Side-chain recognition between a minibinder and a Pseudomonas DUF3077 protein

The target, a DUF3077 domain-containing protein from Pseudomonas: MSQPKDLTTYNLYSHSSEDKRAIAVSAALALIHAKAANTPANCDIIKDEMARLGAYADQIQEALKVK

The starting minibinder, 94 residues long: SIKEMRRGLLNLITLVLNMLGDDISDDLRDKLEDMRRKLENGEPVSKKEIIKFIEYLIKRLKKMAEIMPKTADIAKILIAIAKILLDKVKASPN

Predicted complex (target, then binder):
Amino acid sequence: MSQPKDLTTYNLYSHSSEDKRAIAVSAALALIHAKAANTPANCDIIKDEMARLGAYADQIQEALKVK
Amino acid sequence: SIKEMRRGLLNLITLVLNMLGDDISDDLRDKLEDMRRKLENGEPVSKKEIIKFIEYLIKRLKKMAEIMPKTADIAKILIAIAKILLDKVKASPN
């Protein structure tokens, strides 16, 4: 059916630029979730980190942009 | 290109520092910040040095996850990103 969209498939040739963005956003969400779990309960940390989701996804994509 | 490799490593280092924060040992933090400073200041860093640094970082993240179980979920994701970058750098022509 659909191809799995995780980091290990990032370079799969069938992934569009939209697929790569979705993979990066998913990885960024996983990082935020794990970071919030490491911090004592504080709804401000979740709100602050979610505000950075796009920037984290950008960083992941820029880190993997080597030809 | 070496320019892309430098940018990739810089972004990886920044992500590691942002996500792990104070959980990073002083030694690893010093090494991460020293490399970031070199990359930001335009100091020469070869493809071979970039490869060795990423390999070093992966080893340190794995050890951190073992010693500090609360960091394991973050470390696994960062290691996955680092491995993809490493493969691309190794495959990249200069």

The site on the target was mostly helical. It combined nonpolar residues (L7, A30, L31, A34, I60, A63, L64) with aromatic Y56, polar side chains such as K35, N38, Q59 and E62, and a tail ending in V66 and K67. The binder met it with helix 1, bearing L15 and M19, and helix 4, bearing I74, I77, L78, I81 and I84. Binder E4, K88 and S92 hydrogen-bonded to the backbone of the tail.

All structures and outcomes described here came from computational predictions of the interface, not from measurement. Each design was made from the best one so far, called the parent, and all mutations were in the binder.

1. N11Q+I74N greatly decreased predicted affinity for the target. In the parent, N11 on helix 1 lay against target A63, and I74 on helix 4 against target A34 and K35. The variant could not be placed reliably. An amide at 74 may have spoiled a nonpolar contact, although the two mutations were not separated.

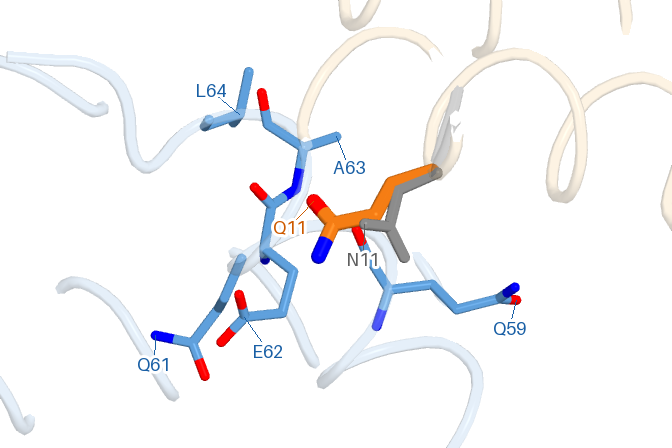
N11Q, overlaid on the parent's pose near target Q59, E62 and A63, with the old side chain gray, the new one orange and target residues blue. The close-ups each come from a single predicted structure, whose polar contacts are dashed; the text goes by what most predictions agree on, which may be fewer bonds.

2. The M5I+K70L variant, modelled with the target, seemed to bind about as well as the parent, which was retained. I5 on helix 1 settled against target V66, which methionine had only grazed, while L70 on helix 4 lost the backbone hydrogen bond to target N38. Binder L85 gained packing, but E4 and N11 lost theirs and S92 lost its hydrogen bond. Gains and losses may have cancelled.

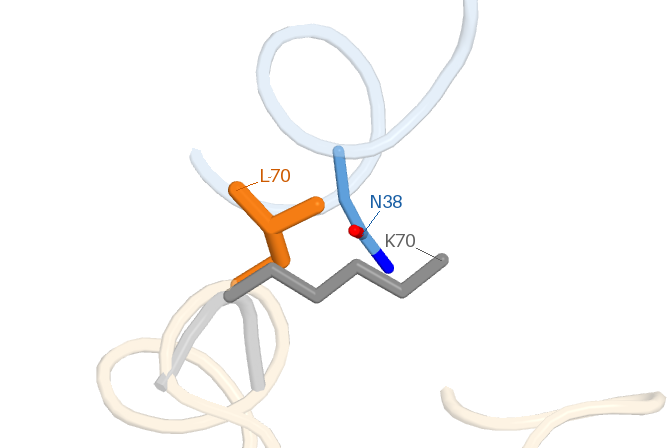
K70L beside target N38.

3. With M19I+T71V, binding was predicted to improve, and this design became the parent. I19 on helix 1 kept methionine's contacts with target L31 and Y56 and added a backbone hydrogen bond to target K35. V71 on helix 4 gave up a marginal contact with target N38, against which binder K70 now packed. The less flexible isoleucine may have seated helix 1 better, though an indirect contribution from V71 remained possible.

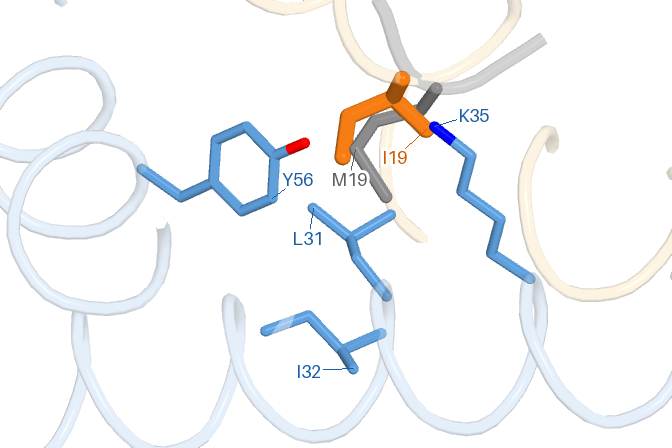
M19I among target L31, I32, K35 and Y56.

4. Calculations indicated that G8M+T14S strongly disfavored complex formation. On helix 1 of the parent, G8 had only brushed target E62 and A63, and T14 target Q59. No dependable arrangement emerged for the variant. A plausible cause was that methionine needed more room than glycine had left between the helices.

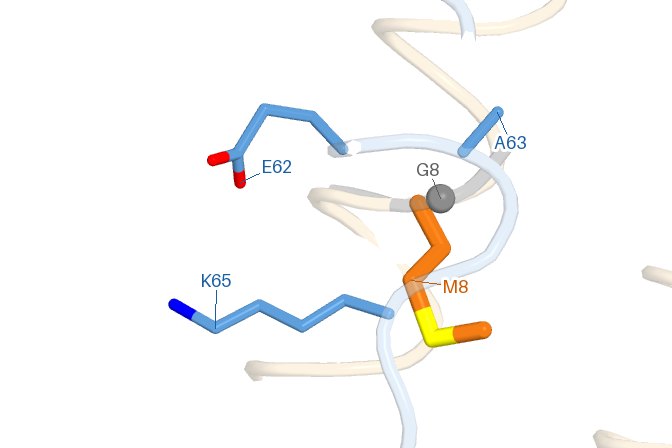
G8M near target E62, A63 and K65.

5. In the model, N11H+L12F+I19Y greatly weakened the interface. Along helix 1, N11 had rested on target Q59, E62 and A63, L12 had skimmed target A63, and I19 had fitted against target L31 and Y56. Rings at all these positions may have overcrowded the helix face, but the variant's placement was too uncertain to show this.

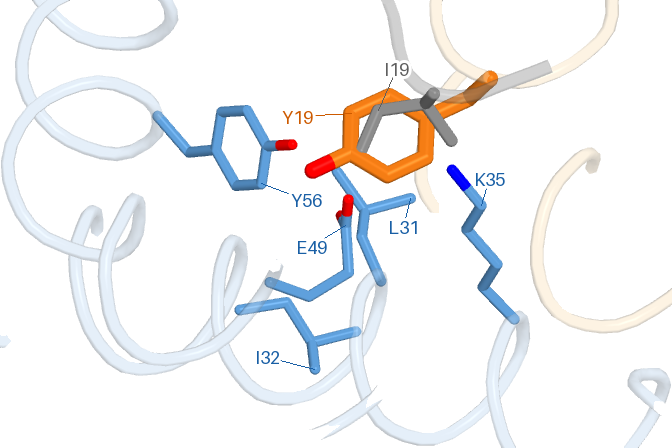
I19Y with target L31, K35, E49 and Y56.

6. After K70G+D73T+I74M, the binder showed a predicted gain in affinity, and these helix 4 mutations were carried forward. M74 kept isoleucine's contacts with target A34 and K35 and also reached target L31 and N38, while T73 closed onto target A34. G70 largely released target N38, which instead hydrogen-bonded to binder D23 in a loop. Flexible methionine and uncharged threonine probably suited this partly nonpolar patch, although no mutation could be credited alone.

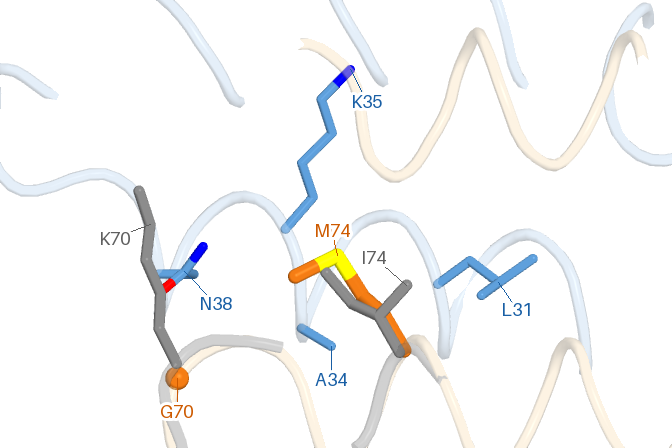
I74M and K70G with target L31, A34, K35 and N38.

7. R7T+S92E lowered the computed affinity. R7 on helix 1 had formed a salt bridge with target E62, which the short, neutral threonine scarcely reached. In the binder's terminal loop, E92 lay against target V66 but lacked serine's hydrogen bond to the backbone of target K67. The added packing apparently did not repay the lost polar interactions.

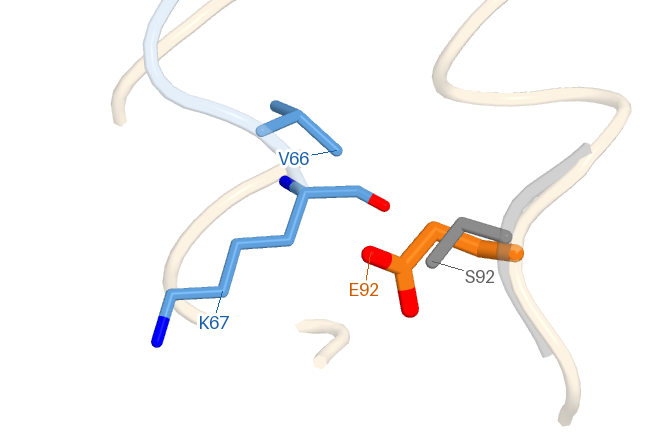
S92E beside target V66 and K67.

8. Modelled in the complex, R7N+N11Y+L85K appeared to be a weaker binder. N7 replaced the salt bridge to target E62 with a hydrogen bond, while Y11 kept asparagine's packing partners. K85 on helix 4 gained a hydrogen bond to the backbone of target A63, but binder E4 and K88 lost theirs to the target's tail. The missing charge pair and looser tail may have outweighed the new contacts.

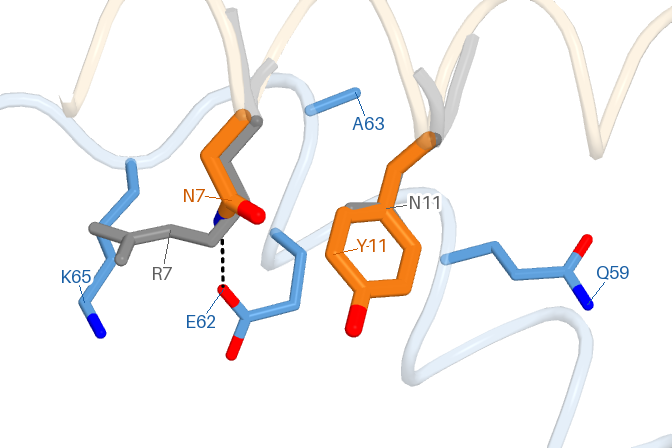
N11Y and R7N with target Q59, E62, A63 and K65.

9. With R7N+I19V+S92T, binding was expected to be compromised. V19 still met target L31 and Y56, and T92 preserved the hydrogen bond to target K67, although binder N18 slipped off target Y56. N7 again offered target E62 only a neutral partner. Loss of the salt bridge, shared with designs 7 and 8, was the simplest explanation, though it was never tested alone.

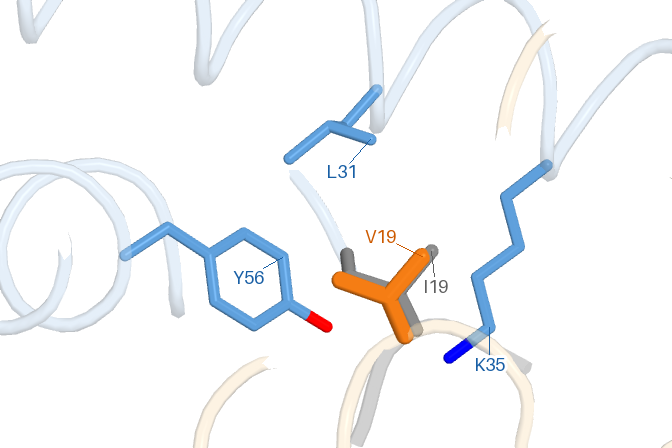
I19V among target L31, K35 and Y56.

10. According to the calculations, G8N+I77M disfavored complex formation. N8 packed against target A63 and hydrogen-bonded to the backbone of target E62 and K65. M77 on helix 4 added target A27 to isoleucine's partners, A30 and L31. However, binder L15 parted from target L31, and K88 lost its hydrogen bond to target V66. The new side chains may have made their contacts by displacing more useful ones.

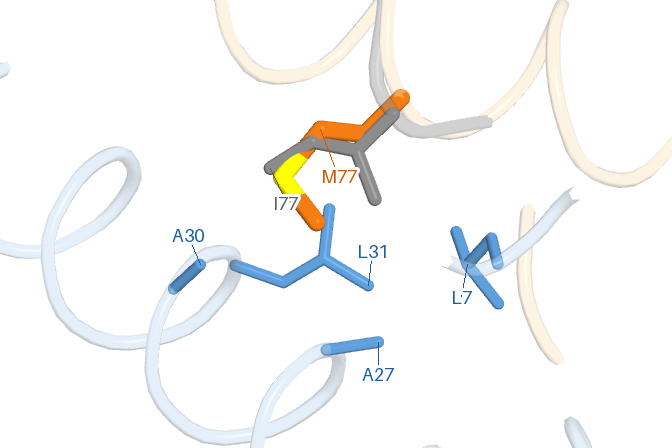
I77M with target L7, A27, A30 and L31.

11. D23T+M74D+I84V left the modelled interface much weaker. T23 lost the hydrogen bond to target N38, and D74 retained only target L31 among methionine's partners. V84 on helix 4 kept target L64 but exchanged target L7 for Y10. Placing a carboxylate against nonpolar surface is costly because it must shed water, and this probably compounded the lost packing.

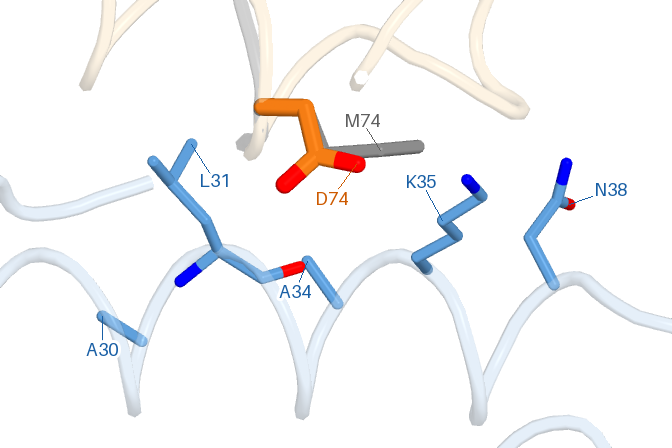
M74D among target L31, A34, K35 and N38.

12. After N11L+I81Y, the binder showed a large predicted loss in affinity. I81 on helix 4 had nestled against target L7 and I60, and binder N11 against target Q59, E62 and A63. The variant had no trustworthy binding geometry. Tyrosine may have been too bulky at 81, or leucine ill suited to the partly polar surroundings of 11.

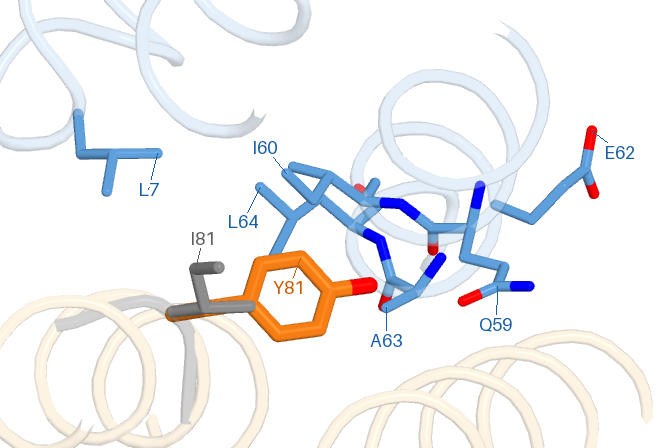
I81Y, overlaid on the parent's pose near target L7, I60, A63 and L64.

13. E4Q+M74Q decreased predicted affinity. Q4 on helix 1 reproduced glutamate's contacts with target V66 and K67. Q74 stayed on target L31 and A34 but lost K35 and N38, and the hydrogen bond from binder D23 disappeared too. Since glutamine and methionine are similar in length, the changes suggested a preference for a nonpolar side chain at 74.

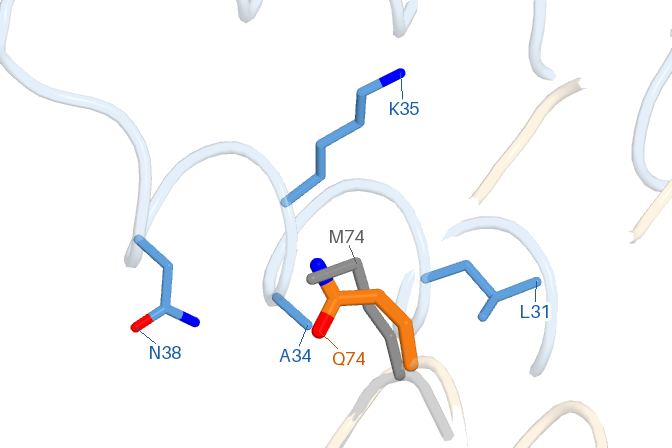
M74Q among target L31, A34, K35 and N38.

14. The G8A+I84M variant, as modelled, seemed a stronger binder and became the parent. The methyl group of A8 turned a glancing contact with target A63 into packing. M84 held on to target L7 and L64 and extended to target T8. Both mutations appeared to fill available space without costing contacts elsewhere, and either could have supplied the gain.

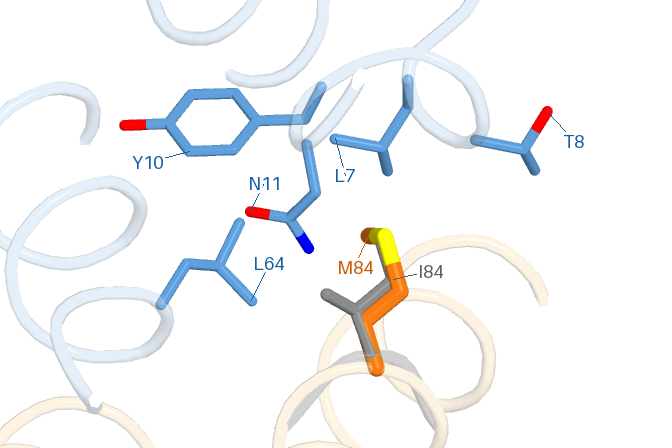
I84M with target L7, T8, Y10 and L64.

15. With L15H+N18L+A80D, binding was predicted to be severely compromised. L15 on helix 1 had spanned target L31, Y56, Q59 and I60, and nearby N18 had engaged target K35 and Y56. A80 on helix 4 had lightly touched target L7. The variant's position was unresolved, but polar histidine and charged aspartate would plausibly have matched these largely nonpolar surfaces poorly.

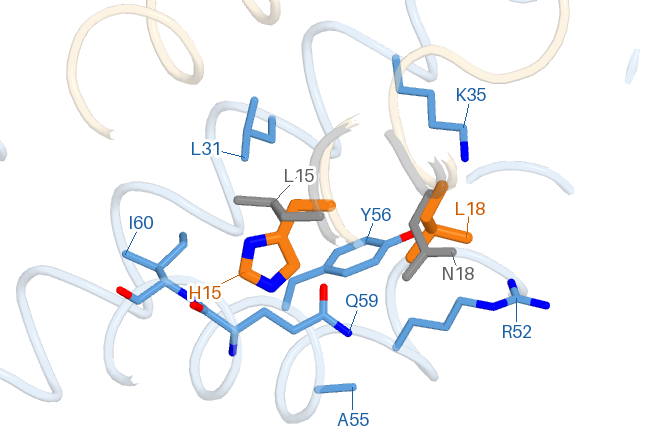
L15H and N18L, overlaid on the parent's pose near target L31, K35, Y56, Q59 and I60.

16. Calculations indicated that T14K+L57M was roughly neutral toward complex formation, and the parent was kept. Lysine at 14, like threonine, only skirted target Q59, and position 57 on helix 3 made no lasting target contact with either side chain. Both positions seemed peripheral, and the loss of packing between binder N11 and target A63 had little apparent cost.

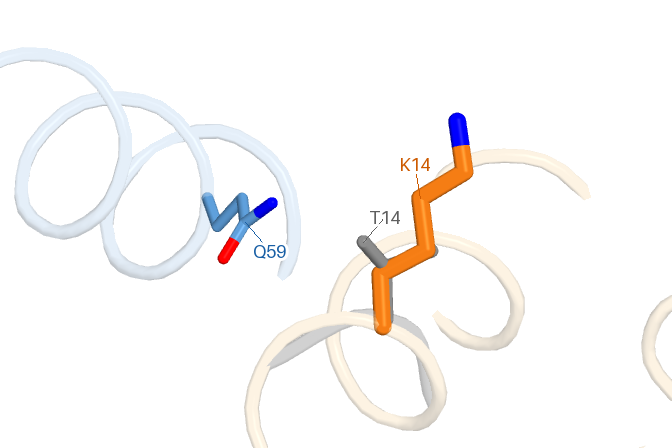
T14K beside target Q59.

17. In the model, A80M+M84S weakened the interface. M80 packed against target L7 more fully than alanine had, but S84 lost target L7 and T8 and only grazed target N11 and L64. Binder E4 also lost its packing on target V66. Added bulk at 80 apparently could not replace a large nonpolar side chain one helical turn away.

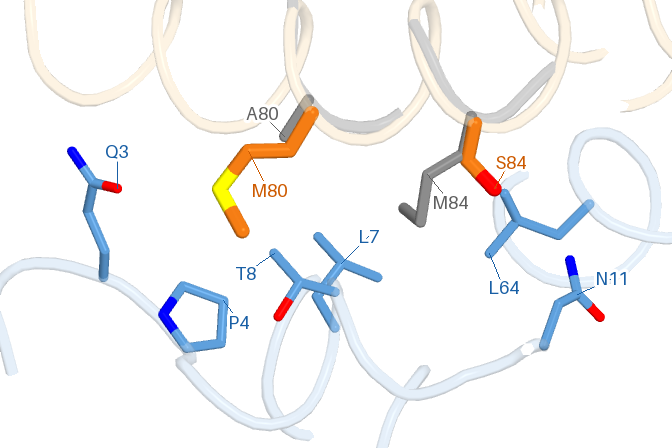
M84S and A80M with target L7, T8, N11 and L64.

The best design overall was design 14, which carried G8A+M19I+K70G+T71V+D73T+I74M+I84M. Its interface was modelled with confidence, and it was predicted to bind far better than the starting minibinder.

Its sequence: SIKEMRRALLNLITLVLNILGDDISDDLRDKLEDMRRKLENGEPVSKKEIIKFIEYLIKRLKKMAEIMPGVATMAKILIAIAKMLLDKVKASPN

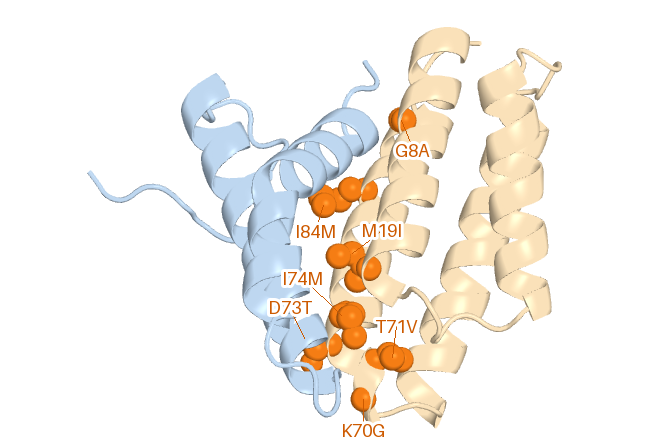
The whole final complex, with the target pale blue, the binder pale orange and side chains that differ from the start as orange spheres.

Against this target, the predictions favored a nonpolar face built from two binder helices. L15 and I19 covered target L31 and Y56, while I77, L78 and I81 together covered target A30, L31, L7 and I60. Methionine appeared to suit both 74, against target L31, A34, K35 and N38, and 84, against target L7, T8 and L64. Small side chains completed the fit, with A8 on target A63 and T73 on target A34. Around this face, the favored designs kept R7 paired with target E62, D23 bonded to target N38, and E4, K88 and S92 bonded to the backbone of the tail.

The predictions disfavored designs with polar residues at binder positions 15, 74 or 84, tyrosine at 19 or 81, side chains larger than alanine at 8, or replacements for R7 or N11. Because mutations always came in groups, each preference remained an inference. Overall, the models favored modest extensions of nonpolar packing that left the salt bridge and the hydrogen bonds to the target's tail in place.